Designing a minibinder against a DUF892 domain-containing protein

The target is a DUF892 domain-containing protein from Planctomycetia.

Target sequence: MGDHLATYLTDHMAGSVAAVELLERFKEEHGDDPIGRTATQLLKEIADERKVLDDLAERVGASVTLPRKAASWIAEKAAQLKLRYDDPQGGPLRRMESFEALSLGIEGKRLLWRALATASARRLELAGPDYDGLIALAEDQRRRVEVHRLAAAEEALTAGTGTTT

Starting binder sequence: NDFDFDYSDLNDDDPEMGFVKEFLRLLVREGMYFYKDDPGIDYQELYDRLEDRAREILDRNGDGKMSAEDFQELADLASDLLEEMLQ

Computed backbone of the complex, before any changes:
């Protein structure tokens, strides 16, 4: 059945898989430094949010088709993003772009919560979640990511500018 | 912080294969997300079979690169393998 709600949930659930993988890589690479601590916090929060999405998807009968649709979404994004993998040292530009992608994904999640909150007035299967709390958490997640994105931006975008003596 | 799978070093000699390994890791993580506690799924076997297939694709490709269709082929294979393991 072509339920637009199921399609919308599938798109966002697939994006969360990519976000988790990116954060796991940051945790592995950074350990207990500030980036690693942020990644650990976000992983916990995203795991809790995915449980909300899992429950909503089950209520609307979307769970049967989600794994294959999510895999296809991941393949499409990999094909689109391949050009960015050419940073030979995994330096600050790749890190900056990773935080940018993460920030955009979290904004997409914030928009998801707003859309579901609006629809919940007319679709009982969407009732229950604390949408205002989820929206606020996404805003805070973006603020935490932005700290690291801007630090990477300073490093990446000002390389070599300190040599005008 | 230990991931149970042997993904091989991400700094593969072939940069294209390095990116492909990142993509395969995403496919496996997607499977873990959706099927997490099912005892019938061997995620190391899933990754190993996906990597073998990816190397076959790269060997046959004249430019040594993955196309959009090749990424989709691997996603379909991951989905097929997960469904097979669940039977």
């Amino acid at each position: 059945m072509g339920d637009h709600l199921a399609t919308y949930l599938t798109d966002h659930m697939a994006g969360s898989v990519a976000a988790v993988e990116l954060l796991e890589r940051f945790k592995e690479e950074h350990g207990d430094d500030p980036i690693g601590r942020t990644a650990t916090q976000l992983l916990k929060e995203i795991a809790d949010e995915r449980k909300v999405l899992d429950d909503l998807a089950e209520r609307v009968g979307a769970s049967v088709t989600l794994p294959r649709k999510a895999a296809s979404w991941i393949a499409e994004k990999a094909a689109q993003l391949k050009l960015r993998y050419d940073d030979p040292q995994g330096g600050p530009l790749r890190r900056m772009e990773s935080f940018e992608a993460l920030s955009l994904g979290i904004e997409g999640k914030r928009l998801l919560w707003r859309a579901l909150a609006t629809a919940s007035a007319r679709r009982l299967e969407l009732a229950g979640p604390d949408y205002d709390g989820l929206i606020a958490l996404a805003e805070d997640q973006r603020r935490r990511v932005e700290v690291h994105r801007l630090a990477a931006a300073e490093e990446a975008l000002t390389a070599g500018t300190g040599t005008t003596t | 912080n230990d991931f149970d799978f042997d993904y091989s070093d991400l700094n593969d000699d072939d940069p294209e294969m390095g990116f492909v390994k990142e993509f395969l890791r995403l496919l496996v993580r997607e499977g873990m997300y959706f099927y997490k506690d099912d005892p019938g799924i061997d995620y190391q076997e899933l990754y190993d079979r996906l990597e073998d297939r990816a190397r076959e694709i790269l060997d046959r490709n004249g430019d040594g690169k993955m196309s959009a269709e090749d990424f989709q082929e691997l996603a379909d294979l991951a989905s097929d393998l997960l469904e097979e393991m669940l039977q």

Every structure and effect described here is computed from a model of the complex, not measured.

1. The first candidate has isoleucine in place of Phe71, in helix 3 of the binder, where the ring rests against the target's Ala75, Ala78, Ala79 and Lys82. This variant is predicted to be a weaker binder than the parent, meaning the best design so far, here the starting one. Isoleucine keeps target Ala75 and Ala79 but loses Ala78 and Lys82. Alanines make a shallow, nonpolar surface, which a broad ring probably covers better than a short, branched side chain. The mutation is dropped.

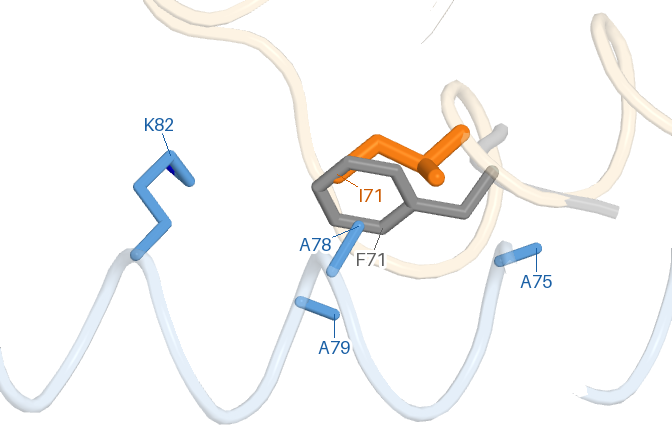
Isoleucine (orange) in place of binder Phe71 (gray), with target Ala75, Ala78, Ala79 and Lys82 in blue. Here and below, any dashes link polar atoms that lie close in one sampled model; a bond that most other predictions lack is treated as absent in the text.

2. This candidate puts aspartate in place of Phe71, over the same alanine-rich patch. Against the parent, it loses heavily on predicted affinity. The model cannot place the binder reliably. Aspartate likely gives up the ring's coverage and adds the cost of stripping water from a charge.

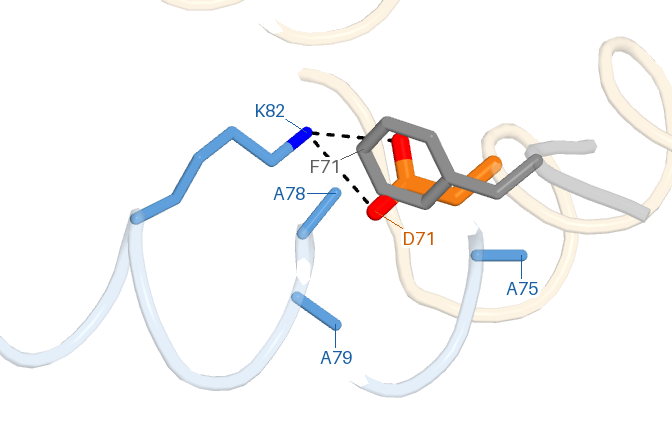
Aspartate in place of binder Phe71, with target Ala75, Ala78, Ala79 and Lys82.

3. Next comes leucine in place of Asp76, a helix 3 residue that forms a salt bridge with target Arg68. Following this mutation, the binder is expected to hold the target far less tightly. No dependable arrangement of the complex emerges. Leucine cannot pair with a charge, and although binder Asp80 and Glu83 also bridge to that arginine in the parent, they apparently cannot compensate.

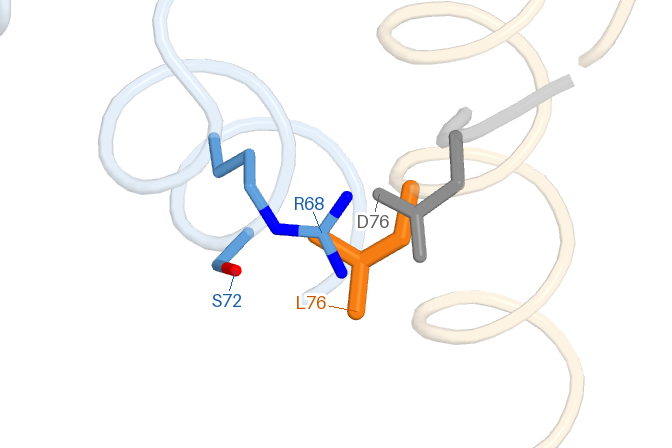
Leucine in place of binder Asp76, with target Arg68 and Ser72.

4. In helix 1, arginine goes in place of Tyr33, which lies against target Met13, Val17 and Arg50 and hydrogen bonds to Asp54. The bottom line is poorer predicted binding. Arginine makes a salt bridge with target Asp54 but brings its positive charge close to Arg50 and loses Met13 and Val17, while the binder shifts on the target. Repulsion and lost packing plausibly outweigh the new charge pair.

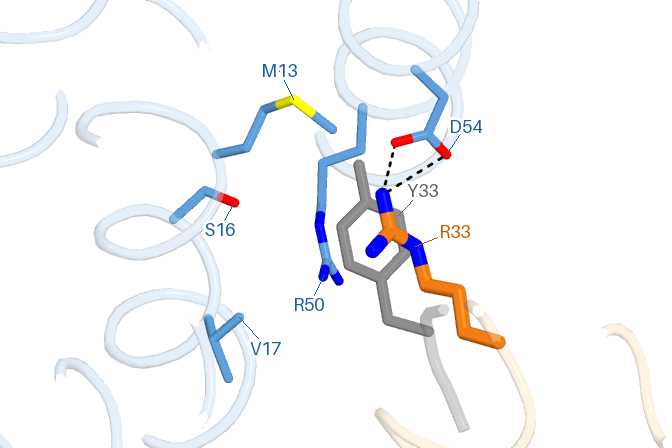
Arginine in place of binder Tyr33, with target Met13, Val17, Arg50 and Asp54.

5. Here lysine stands in place of Glu83, a helix 3 salt-bridge partner of target Arg68. The prediction is that this may render the binder less potent than the parent at binding the target. The resulting geometry is uncertain, but reversing the charge presumably turns attraction to the arginine into repulsion.

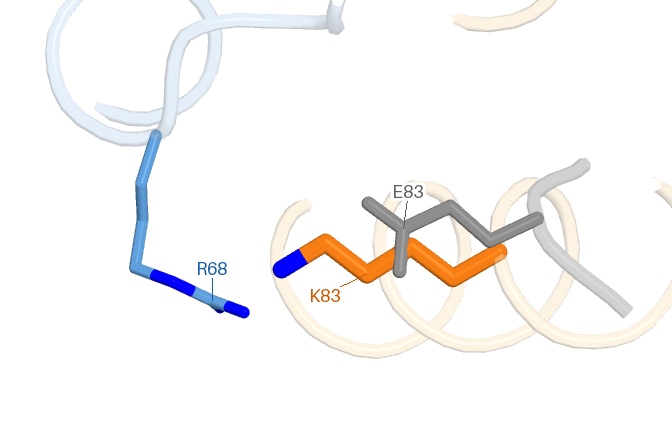
Lysine in place of binder Glu83, with target Arg68.

6. This candidate has glutamate in place of Tyr33, the ring that meets target Met13, Val17, Arg50 and Asp54. The variant is modelled as a much weaker binder than the parent, and its position on the target is unresolved. Glutamate could in principle pair with target Arg50, but Asp54 would repel it. Taken with candidate 4, this suggests that a site mixing both charges with nonpolar groups suits a neutral ring better than a charge of either sign.

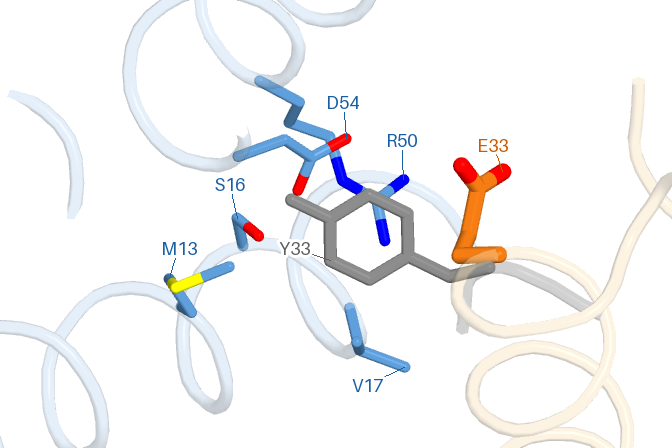
Glutamate in place of binder Tyr33, laid onto the parent's pose, with target Met13, Val17, Arg50 and Asp54.

7. Now glutamate goes in place of Asp80, which pairs with target Arg68 from helix 3. Against the parent, this variant loses on computed affinity. There is no trustworthy model of its contacts, so the cause is unclear. The charge is unchanged, and the longer, more flexible side chain may simply position it less well.

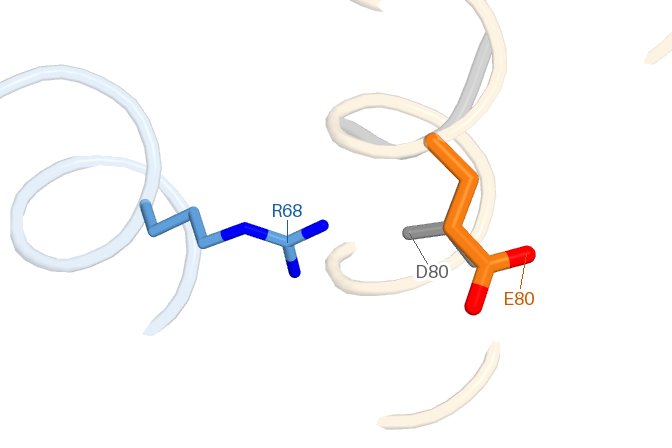
Glutamate in place of binder Asp80, with target Arg68.

8. The mutation here is alanine in place of Ser79, which sits among the helix 3 acids and touches target Arg68. Following it, the binder is predicted to bind less tightly, so the starting design remains the parent. The candidate's placement is too uncertain to interpret. Alanine lacks only the hydroxyl, which may suit these charged surroundings, although the parent shows no hydrogen bond from it to the target.

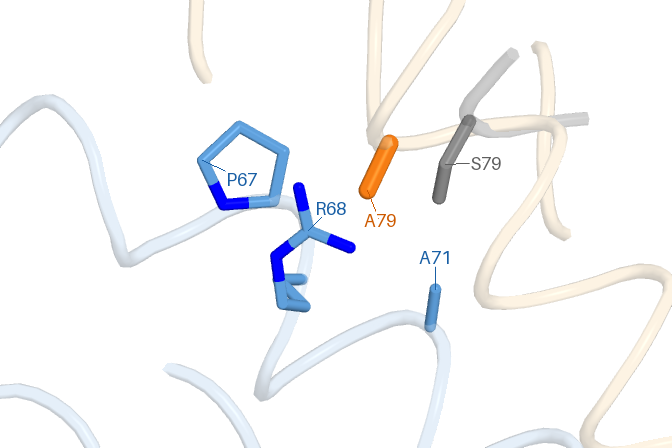
Alanine in place of binder Ser79, with target Pro67, Arg68 and Ala71.

9. In a binder loop, arginine goes in place of Lys65, which only grazes target Lys82. The bottom line is improved predicted binding, and this candidate becomes the parent. The local contact does not explain the gain, since arginine sits near the like charge of target Lys82. Elsewhere, binder Tyr7 gains a hydrogen bond to target Glu21 and settles against Arg25 and Glu28, so the benefit may be indirect.

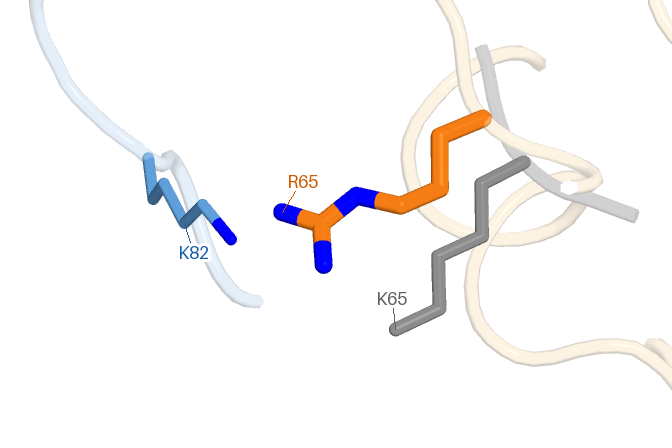
Arginine in place of binder Lys65, with target Lys82.

10. Leucine in place of Asp76 is tried again, now on the Arg65 parent, where the aspartate still pairs with target Arg68. By the model's estimate, it may render the binder far less potent at binding the target. Once more the complex has no reliable geometry. The same result in both backgrounds supports the inference that this salt bridge matters.

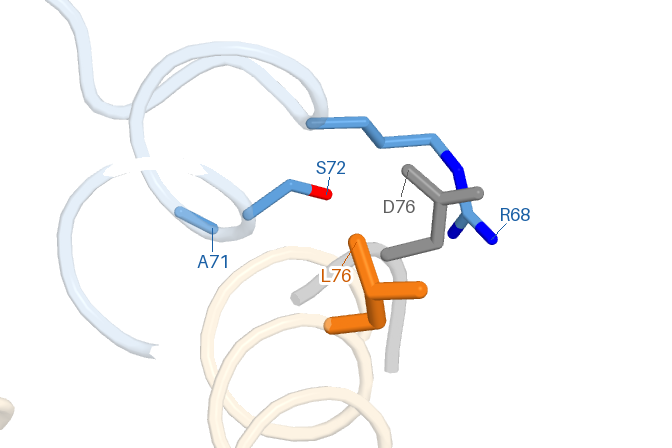
Leucine in place of binder Asp76, with target Arg68, Ala71 and Ser72.

11. This candidate carries leucine in place of the binder's Ala75, whose methyl group in helix 3 meets target Ala71. The variant is predicted to be a much weaker binder than the parent. Its contacts cannot be assigned with confidence. An alanine facing an alanine lets helices approach closely, and leucine probably wedges them apart despite being nonpolar.

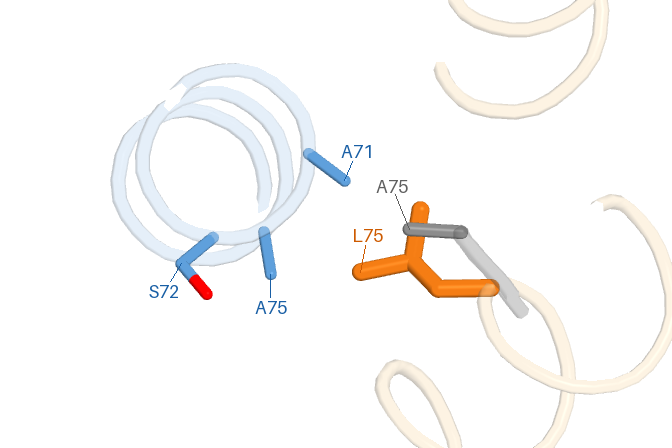
Leucine in place of binder Ala75, with target Ala71, Ser72 and Ala75.

12. At the same contact with target Ala71, tyrosine goes in place of binder Ala75. Against the parent, this variant loses by a wide margin on modelled affinity, and no convincing fit is found. A large, rigid ring likely runs into the same shortage of room as leucine.

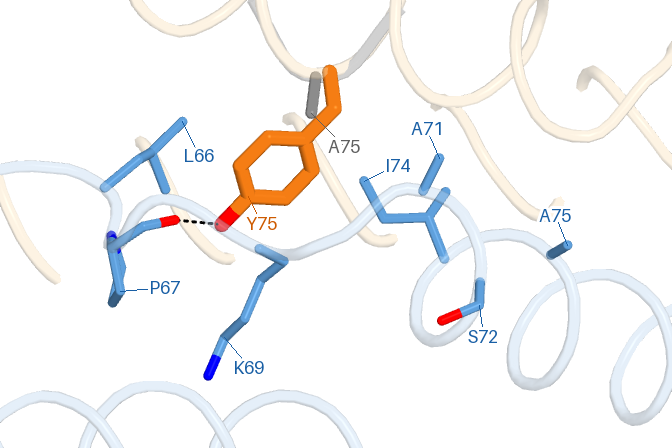
Tyrosine in place of binder Ala75, with target residues including Pro67, Ala71, Ser72 and Ile74.

13. Next is phenylalanine in place of Tyr33, which contacts target Met13, Val17 and Arg50 and hydrogen bonds to Asp54. Following this mutation, the binder is expected to bind about as tightly as the parent, which is retained. The new ring keeps only target Arg50, and binder Tyr7 loses some of its hold. However, salt bridges appear from binder Arg29 to target Glu24 and from binder Glu30 to target Arg50. These changes may offset one another, and the neutral ring seems to matter more than its hydroxyl.

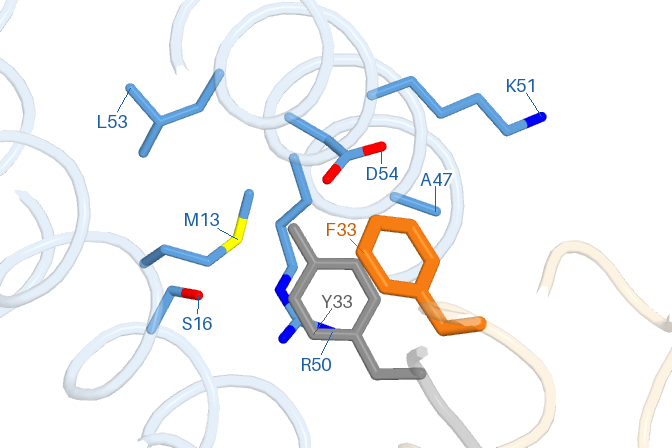
Phenylalanine in place of binder Tyr33, with target residues including Met13, Arg50, Leu53 and Asp54.

14. Here lysine is in place of binder Ala75, opposite target Ala71. The bottom line is far poorer computed binding. Lysine merely brushes target Leu66, Pro67 and Ser72, and the binder shifts. Some contacts form elsewhere, but binder Leu27 loses target Ala71, and binder Arg29 loses target Val17 and Val20. Since aliphatic, aromatic and charged replacements all fare badly, size is the likely common cause.

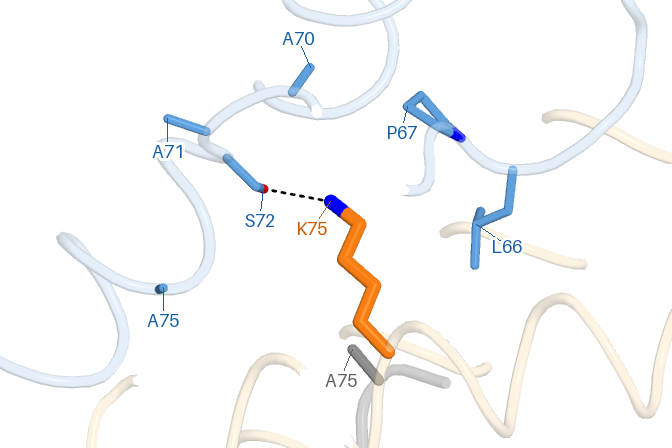
Lysine in place of binder Ala75, with target residues including Leu66, Pro67, Ala71 and Ser72.

15. In helix 1, asparagine goes in place of Glu30, which lies among target Val17, Pro67, Ala70, Ala71 and Ile74. The prediction is that this may render the binder more potent at binding the target, and Asn30 joins Arg65 in the parent. Asparagine stays against target Val17, Ala70 and Ile74 and hydrogen bonds to the backbone of Pro67. A neutral amide is probably easier to bury in this nonpolar setting, and it can donate a hydrogen bond, which a charged carboxylate cannot.

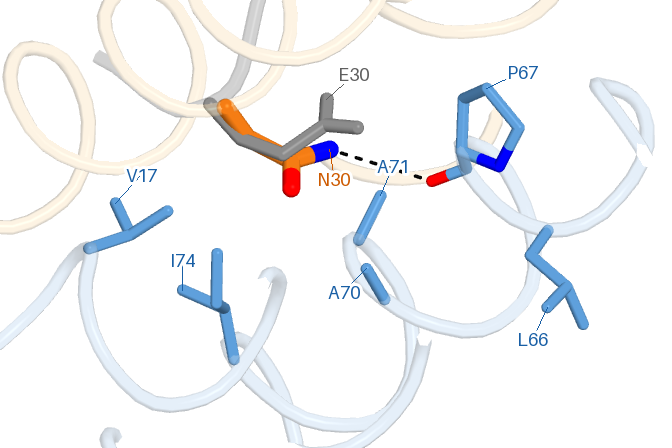
Asparagine in place of binder Glu30, with target residues including Val17, Pro67, Ala70 and Ile74.

16. This candidate has valine in place of Leu26, a helix 1 residue touching target Val17, Ala18, Glu21 and Ile74. The variant is predicted to be a stronger binder than the parent and takes over that role. Valine keeps the same neighbours, so they alone do not explain the gain. Binder Leu10 now reaches target Arg25, hinting that the shorter side chain lets the surfaces settle together more comfortably.

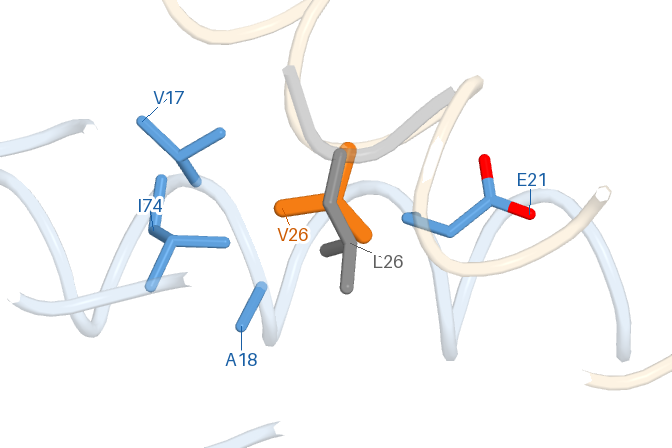
Valine in place of binder Leu26, with target Val17, Ala18, Glu21 and Ile74.

17. A turn away on helix 1, tryptophan goes in place of Phe23, which covers target Ile74, Ala75 and Ala78. Against the parent, this variant loses badly on predicted affinity. Tryptophan keeps target Ile74 and Ala78 and reaches Lys77 and Leu81, but leaves Ala75. The larger ring probably cannot sit where phenylalanine does, and a wider reach need not mean a better fit.

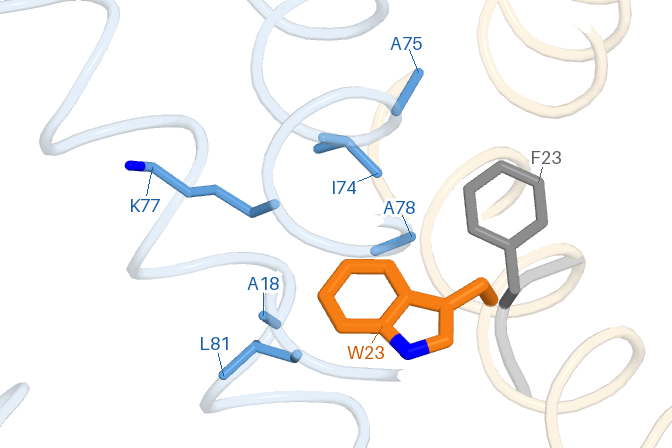
Tryptophan in place of binder Phe23, with target Ile74, Ala75, Lys77, Ala78 and Leu81.

18. This candidate puts tyrosine in place of Asp80, a salt-bridge partner of target Arg68. Following the mutation, the binder is expected to bind much less tightly, and the parent stands. Tyrosine makes only glancing contact with the arginine, and the bridge from binder Asp76 disappears too. The bulky ring appears to disturb the neighbouring charge pair as well as removing its own.

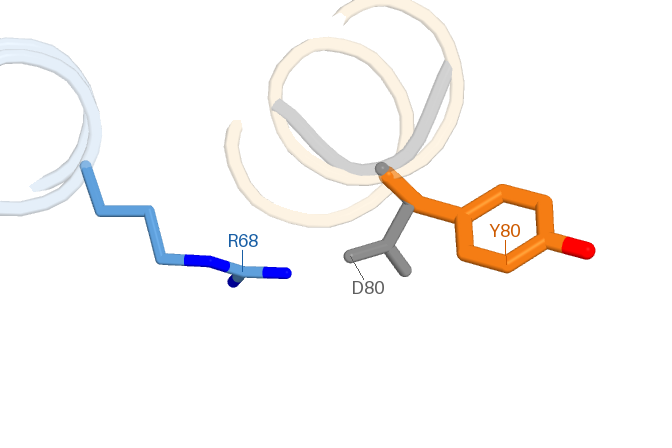
Tyrosine in place of binder Asp80, with target Arg68.

The best design overall is candidate 16, with valine in place of Leu26, asparagine in place of Glu30 and arginine in place of Lys65. It is predicted to bind far better than the starting design, and its interface is modelled with confidence.

Final binder sequence: NDFDFDYSDLNDDDPEMGFVKEFLRVLVRNGMYFYKDDPGIDYQELYDRLEDRAREILDRNGDGRMSAEDFQELADLASDLLEEMLQ

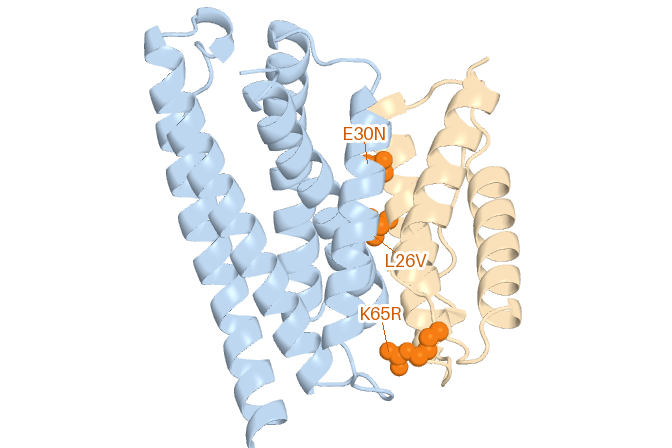
The whole final complex, with the target pale blue, the binder pale orange and the side chains that differ from the start as orange spheres.

The predictions favor a binder that covers the target's nonpolar surface with closely sized side chains from helices 1 and 3. Phenylalanine is preferred at binder positions 23 and 71, over the patch around target Ala75 and Ala78. Valine is preferred at 26, and the neutral hydrogen-bond donor asparagine at 30, beside the backbone of target Pro67. Binder position 33 does best with a neutral aromatic ring, and 75 with alanine. Arginine is favored at binder position 65, though its own contact does not say why.

Around target Arg68, the predictions favor keeping the binder's polar cluster of Asp76, Ser79, Asp80 and Glu83, where even conservative mutations at 79 and 80 are costly. They argue against removing or reversing those charges, putting a charge at binder position 33 or an acid at 30 or 71, and adding bulk at 23 or 75.